Nanobody swaps against LSm3, explained one mutant at a time

The target is the U6 snRNA-associated Sm-like protein LSm3.

Target, LSm3: MADEVDQQQTTNTVEEPLDLIRLSLDERIYVKMRNDRELRGRLHAYDQHLNMILGDVEETVTTIEIDEETYEEIYKSTKRNIPMLFVRGDGVVLVAPPLRVG

Starting nanobody, numbered sequentially along the chain: QVQLVESGGRLVQTGGSLRLSCAASGDTFSRRAMGWFRQAPGKEREFVAAILSSGGNTYYADSVAGRFTISRDNAKNTVALQMNSLKPEDTAIYYCAAMALDGSPDPEDYWGQGTQVTVSS

Modelled complex:
């Protein structure tokens, strides 16, 4: 049963990741993975362990380099497209449904 | 590397059944999730069905759920698509695919050349 609304809505859009994922079926979904990997793709399927099958996936990997002369952080991103990707749930950090894009 | 060869596509009547097969050769089949996609003339390729490496978890597009069944035989390195209650809208080239493995430093997906399915009214 739902808890007190006051505390929960200030930090997250939904309390349970599976509810967010269920709403995103056949829609585009954002998935944050470990090691600064981000995935954006169409959610074709999922299970209770957050394993997912994504289609038309854009993978973004971000690395941080330090400029040896200025000591400033330099963010470098590499993107690639993956037509179909099986995602293991144990690597998922965060999911966001497409109805809250920005 | 993996090579995929589809077979079984042919002309069938509306309401008929057809079984497609996909034989994999080369690299590691048993560790990959496998899927079927299709493409009708003038349309984008669309997802049809997928099956995880264990064979227990299957996934279907809404348009085929209840009519199509995906299965795999890891001993024979094959994946199959049983298509029942076929409709003219199912007319397409059907492609077998081996999905990219999450977390691999060089994940590659592999696709077959396709097999034509035509459903006449």
């Amino acid at each position: 049963m739902a808890d007190e609304v006051d505390q929960q809505q200030t930090t997250n859009t939904v309390e349970e990741p599976l509810d967010l994922i269920r709403l995103s079926l056949d829609e585009r979904i954002y998935v944050k993975m470990r090691n600064d990997r981000e995935l954006r793709g169409r959610l074709h399927a999922y299970d209770q362990h957050l394993n997912m099958i994504l289609g038309d996936v854009e993978e973004t990997v971000t690395t941080i380099e330090i400029d040896e002369e200025t000591y400033e952080e330099i963010y470098k991103s590499t993107k690639r497209n993956i037509p179909m990707l099986f995602v293991r749930g144990d690597g998922v950090v965060l999911v966001a449904p497409p109805l809250r894009v920005g | 590397q993996v090579q995929l060869v589809e077979s079984g596509g042919r002309l069938v009547q509306t309401g008929g059944s057809l079984r497609l097969s996909c034989a994999a050769s080369g690299d590691t089949f048993s560790r990959r999730a496998m899927g079927w996609f299709r493409q009708a003339p003038g349309k984008e390729r669309e997802f049809v069905a997928a099956i995880l490496s264990s064979g227990g978890n299957t996934y279907y597009a809404d348009s085929v759920a209840g009519r199509f069944t995906i299965s795999r035989d890891n001993a024979k390195n094959t994946v199959a698509l049983q298509m029942n209650s076929l409709k003219p809208e199912d007319t397409a080239i059907y492609y077998c695919a081996a999905m990219a493995l999450d977390g691999s430093p060089d994940p590659e997906d592999y696709w077959g050349q396709g097999t034509q399915v035509t459903v006449s009214s």

Both the structures and the outcomes below come from computation, not from measurement, and real binding may differ.

The first mutant paired G35→S in CDR1 with M99→F in CDR3. With both in place, the target was predicted to be engaged worse than by the starting design. Binder G35 had no steady target contact, while M99 had rested against target I53 and M84. Neither new side chain could be placed with confidence. The larger, rigid ring of F99 may have fitted poorly where a flexible M had sat, but the pair cannot be separated.

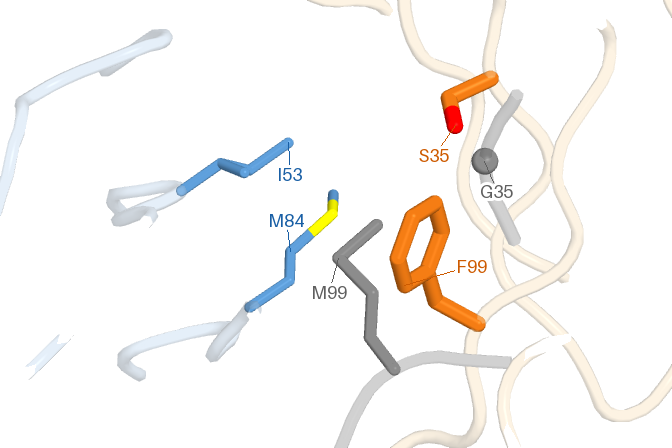
The M99→F and G35→S mutant near target I53 and M84, with the old side chain in gray, the new one in orange and the target's residues in blue. Throughout, dashed lines are the polar contacts of just the one model drawn; a bond that most other predictions lack is treated as absent in the text.

The next mutant carried L101→R, also in CDR3. Predicted affinity matched that of the current lead, still the starting design. Binder L101 had made only a glancing contact with target L85; R101 instead came near target R88, a like charge. Binder A50 gained a contact with target I53. That may have offset the repulsion, though the contacts do not settle it.

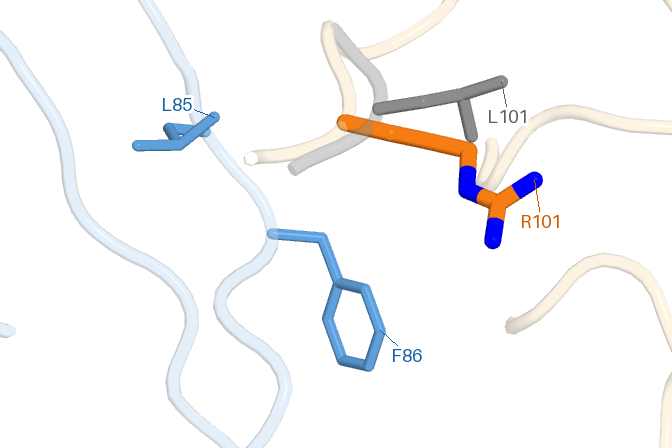
L101→R on the binder, drawn with target L85 and F86.

M99→I returned to the CDR3 position tried with F. Introduced into this binder, it was predicted to improve binding, and it became the current lead. The M side chain had touched target I53 and M84; I99 lay against target M84, L85 and F86. Around it, binder F37 reached target H44, D102 met L85, and the D109 side chain hydrogen-bonded to the backbone of M84. A compact, branched, nonpolar side chain probably suits this greasy strand.

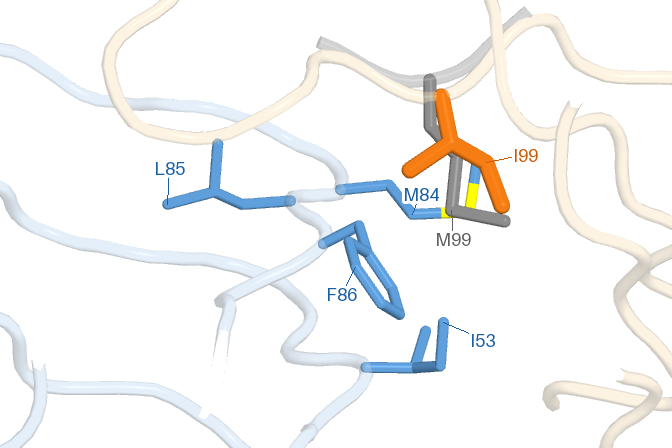
M99→I on the binder, drawn with target I53, M84, L85 and F86.

A100→P changed the neighboring CDR3 residue. Predicted affinity for the target improved after this swap, so P100 joined I99 in the current lead. The backbone of residue 100 kept its hydrogen bond with the backbone of target F86, and the P side chain added contact with target M84. The hydrogen bond from D109 to the M84 backbone disappeared. The added nonpolar contact may have outweighed that loss.

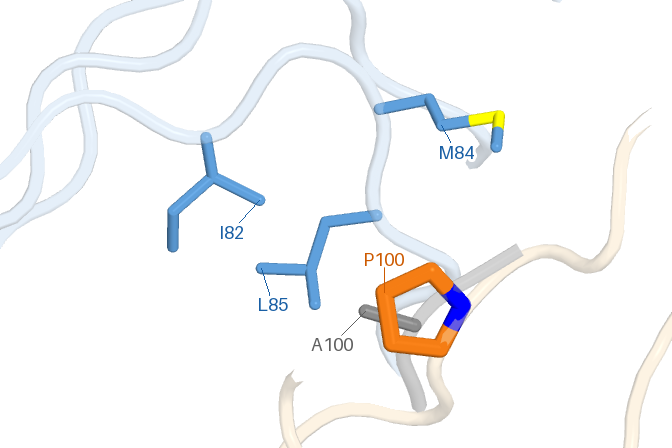
A100→P on the binder, drawn with target I82, M84 and L85.

Y59→R in CDR2 was combined with A97→G in CDR3. With this pair, the target was predicted to be engaged far worse than by the current lead. Binder Y59 had covered target A45, Y46, D47, I53 and F86 and hydrogen-bonded to D47, while A97 had touched target M84. Neither replacement had a reliably modeled position. R59 could in principle attract D47, but it gives up an aromatic ring in a largely nonpolar setting. The share due to each swap is unknown.

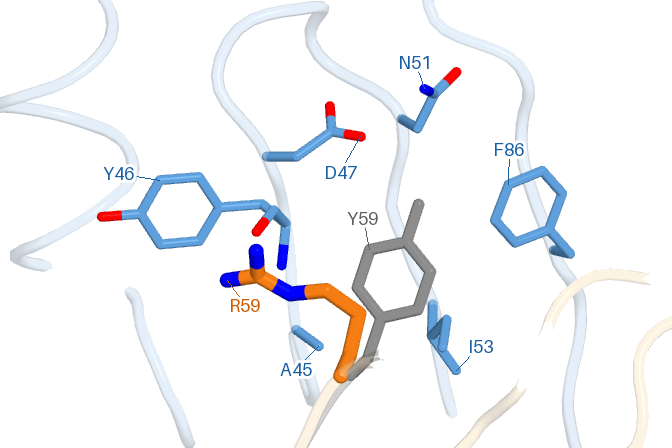
Y59→R on the binder, laid onto the earlier design's pose, with target A45, Y46, D47, N51, I53 and F86.

I99→T tested a polar side chain at the CDR3 position already changed from M. Its predicted affinity was lower than the current lead's. T99 still touched target M84 and L85 but lost F86, and the binder settled in a shifted pose. Also gone were the contact of binder Y59 with F86, the backbone hydrogen bond from P100 to F86, and the salt bridge from D102 to target R37. T's hydroxyl and smaller nonpolar surface probably suit this patch less well than I.

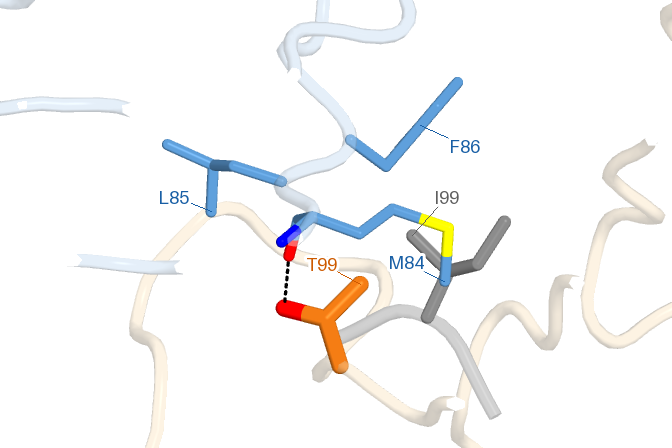
I99→T on the binder, drawn with target M84, L85 and F86.

Y59→G was combined with D109→L, joining CDR2 and CDR3 changes. Introduced together, they were predicted to have no real effect on binding. G59 kept only a faint touch on target H44 and A45, while L109 stayed against target M84, as D109 had. The pose moved: binder A33 gained contacts with I53 and F86, and L52 with D47, while F47 lost A45 and I53, and A97 lost M84. The new contacts may have compensated for the missing ring, so this result does not show that G59 alone would be harmless.

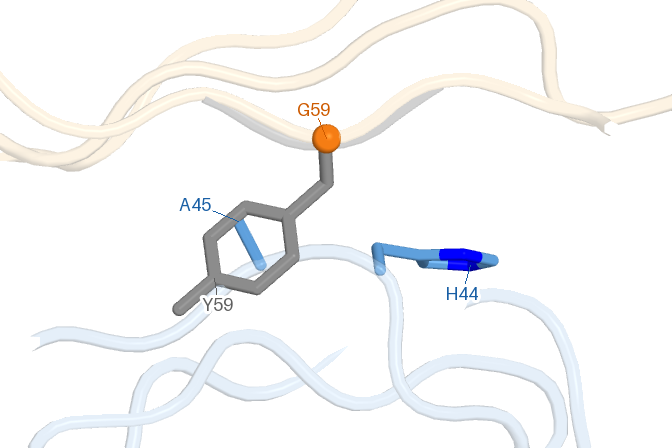
Y59→G, with the old binder laid onto the new pose, beside target H44 and A45.

Y59→H put a smaller, more polar ring at the same CDR2 position. Predicted affinity for the target was greatly reduced. H59 held on to target A45 but lost Y46, D47, I53 and F86, along with the hydrogen bond to D47; a new contact between binder A33 and F86 did not make up for this. H probably covers the patch less well than Y. Loss of contacts alone is not a full account, since the mutant with G59 lost still more but shifted its pose.

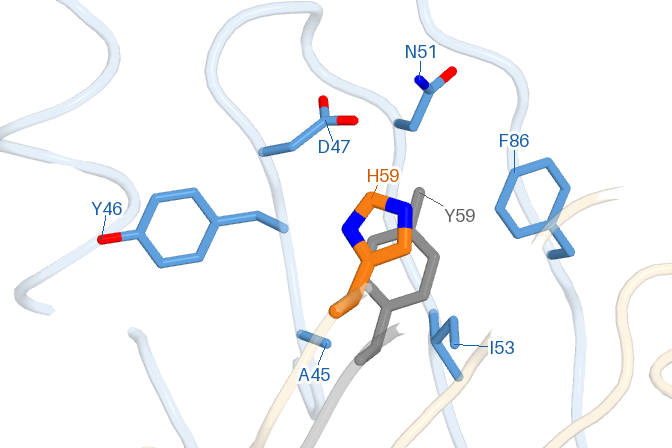
Y59→H on the binder, drawn with target A45, Y46, D47, N51, I53 and F86.

L101→I and D109→N were made together in CDR3. With both in place, the target was predicted to be engaged better than by the current lead, and both were carried forward. Binder L101 had touched target F86; I101 touched F86 and R88. D109 had lain against target M84, while N109 met both P83 and M84, and its side chain hydrogen-bonded to the M84 backbone. A neutral polar side chain seems well suited to that bond, but the gain belongs to the pair.

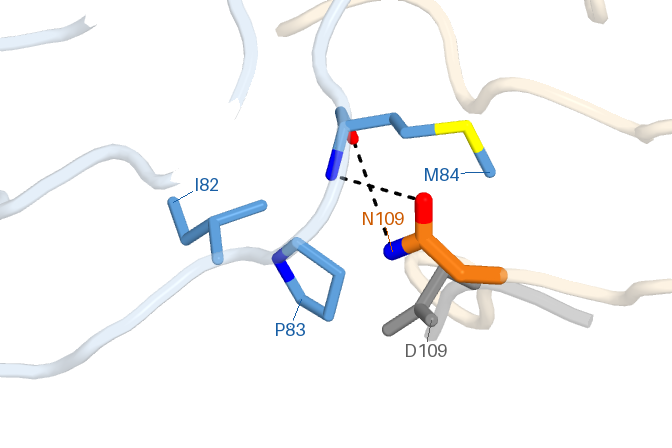
D109→N, one of the two swaps, drawn with target I82, P83 and M84.

D102→A removed a negative charge from CDR3. The mutant's predicted affinity was on a par with the current lead's. Binder D102 had formed a salt bridge with target R37 and touched L85; A102 lost the salt bridge but lay against M33, L85 and V87. The backbone hydrogen bond with F86 survived, and binder P107 gained contact with R80. Nonpolar contact may have paid for the lost charge pairing.

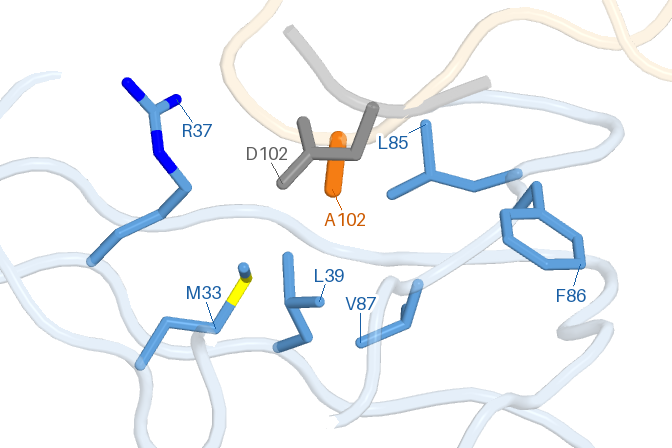
D102→A on the binder, drawn with target M33, R37, L39, L85, F86 and V87.

N109→Y placed a large aromatic residue at the CDR3 position just changed from D. Introduced into this binder, it was predicted to leave binding essentially unchanged. Y109 still met target P83 and M84 but lost the hydrogen bond to the M84 backbone, while binder P100 gained contact with M84. Extra nonpolar surface may have balanced the lost bond.

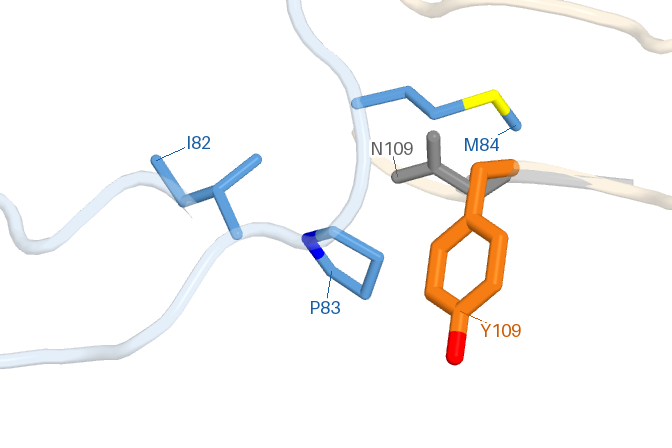
N109→Y on the binder, drawn with target I82, P83 and M84.

R31→E in CDR1 was combined with D102→A. Predicted affinity for the target was unchanged. Neither R31 nor E31 had a steady target contact, so the charge reversal had little to act on. A102 behaved as it had alone, trading the salt bridge with target R37 for contacts with M33 and V87 while keeping L85 and the backbone bond with F86.

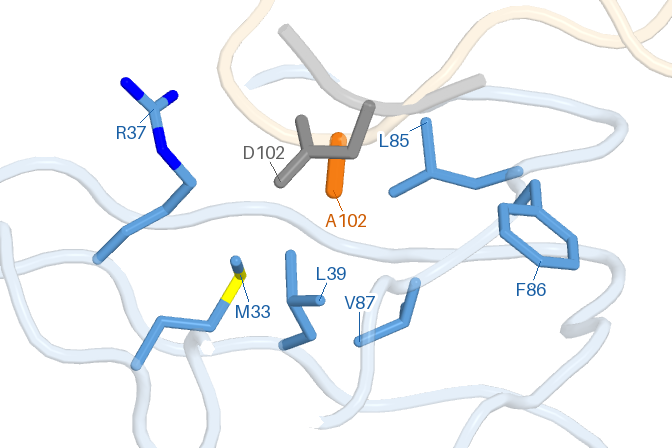
D102→A, from the mutant that also carried R31→E, with target M33, R37, L39, L85, F86 and V87.

Y59→F was paired with I99→V. With these in place, the target was predicted to be engaged worse than by the current lead. F59 lost the hydrogen bond to target D47 and the contacts with A45, Y46 and I53, keeping D47 and F86 and adding N51. V99 still touched M84, L85 and F86, as I99 had. Elsewhere, binder F37 lost H44, while P100 gained L85 and P107 gained I82. Losing Y's hydroxyl is a plausible cause, but the smaller V99 may also have contributed.

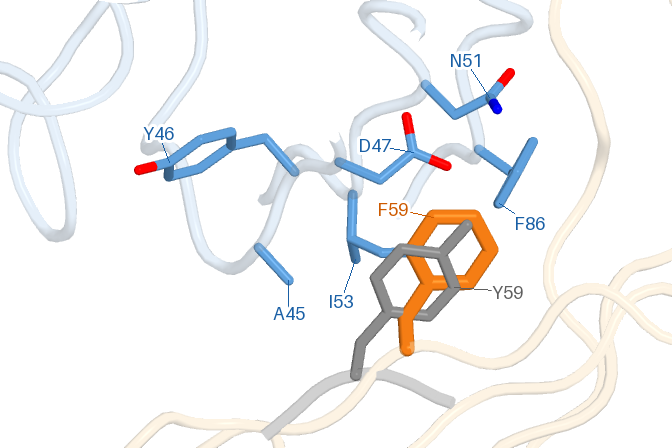
Y59→F, one of the two swaps, drawn with target A45, Y46, D47, N51, I53 and F86.

R31→E was then tried alone. Its predicted affinity was level with the current lead's. The CDR1 residue had no steady target contact before or after the swap, which fits the absence of an effect despite a full reversal of charge.

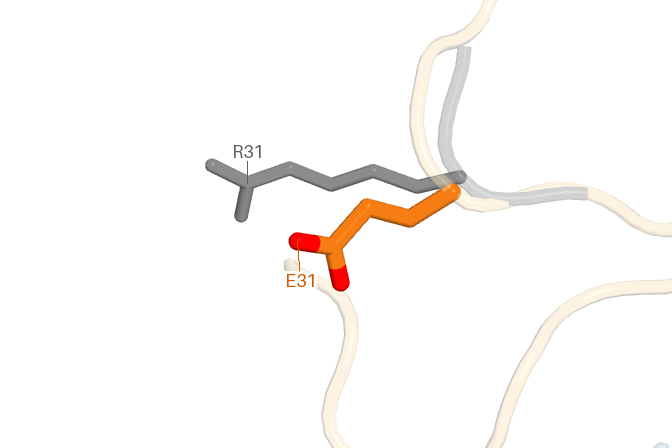
R31→E on the binder, where no target residue is close enough to be drawn.

L52→I made a conservative change in CDR2. Introduced into this binder, it was predicted to have no appreciable effect on binding. Both L52 and I52 lay against target F86. The two side chains are equally nonpolar and similar in size, so either probably satisfies this contact.

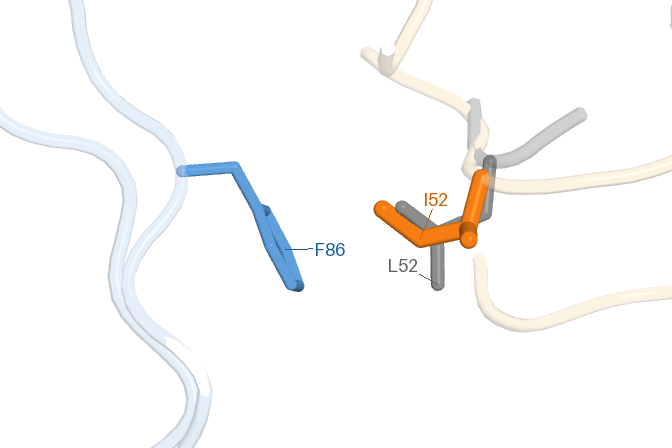
L52→I on the binder, drawn with target F86.

I101→L was combined with G103→L in CDR3. Predicted affinity for the target fell sharply. L101 kept target F86 but lost R88. L103 added a contact with target R37, where G103 had made none, while binder D102 lost its salt bridge to that same R37 and touched V87 instead. The bulky L103 may have disturbed the charge pairing, but the salt bridge had been dispensable in D102→A, so its loss alone does not explain the drop.

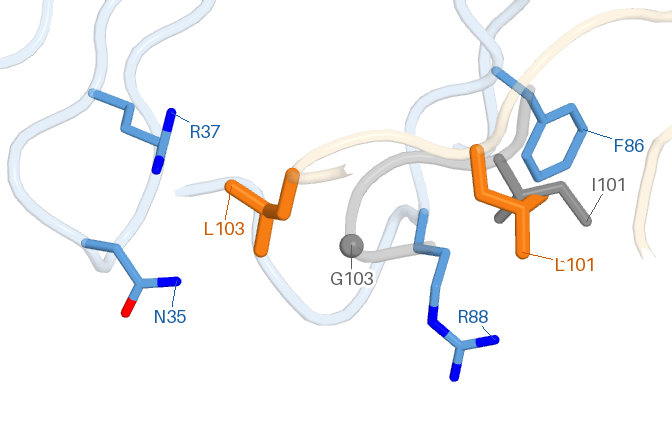
I101→L and G103→L on the binder, drawn with target N35, R37, F86 and R88.

D102→G removed the side chain at that position altogether. With it, the target was predicted to be engaged worse than by the current lead. G102 kept the backbone hydrogen bond with target F86 but lost both the salt bridge to R37 and the contact with L85. Unlike A102, it offered no side chain to make nonpolar contacts in exchange, which may account for the difference.

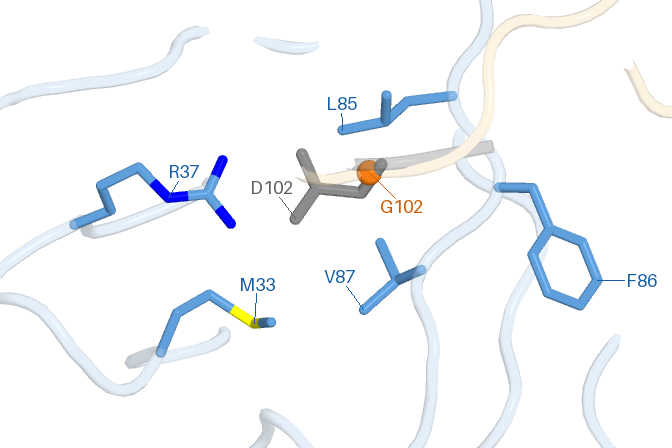
D102→G on the binder, drawn with target M33, R37, L85, F86 and V87.

The overall best was the design carrying M99→I, A100→P, L101→I and D109→N, predicted to bind far better than the start, with moderate confidence in its interface.

Best design: QVQLVESGGRLVQTGGSLRLSCAASGDTFSRRAMGWFRQAPGKEREFVAAILSSGGNTYYADSVAGRFTISRDNAKNTVALQMNSLKPEDTAIYYCAAIPIDGSPDPENYWGQGTQVTVSS

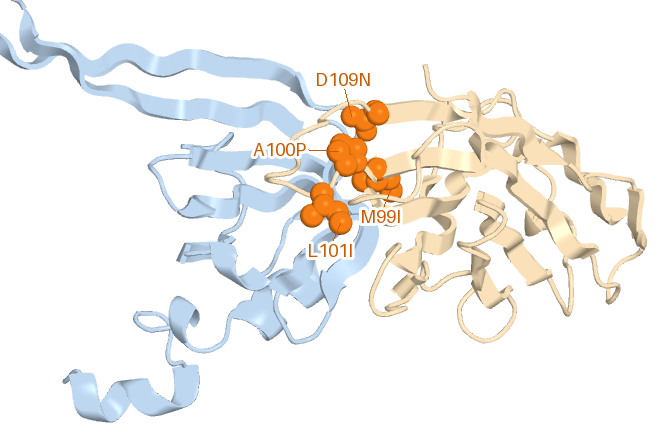
The whole final complex, with the target in pale blue, the binder in pale orange and the side chains that differ from the start as orange spheres.

For this target, the predictions favor a nonpolar CDR3 core against the M84, L85 and F86 strand. At 99, I was preferred over M and T; F and V also appeared in weaker mutants, but only alongside other swaps. P at 100 was favored over A, and either L or I served at 52.

Position 59 favors Y, which combines a broad aromatic face with a hydrogen bond to target D47. H was much poorer there, and R and F appeared in weaker pairs. G held level only with D109→L and a shifted pose, so it is a doubtful choice.

Position 102 wants a side chain: D can pair with target R37, and A can make nonpolar contacts instead, but G does neither. At 109, N and Y came out level by different routes, hydrogen bonding or aromatic contact beside P83 and M84. I at 101 came in with N109, so its own value is unproven. Position 31 seems free to vary. The predictions advise against polar T at 99 and H at 59, and urge caution with L at 103, whose effect was never separated from that of L101.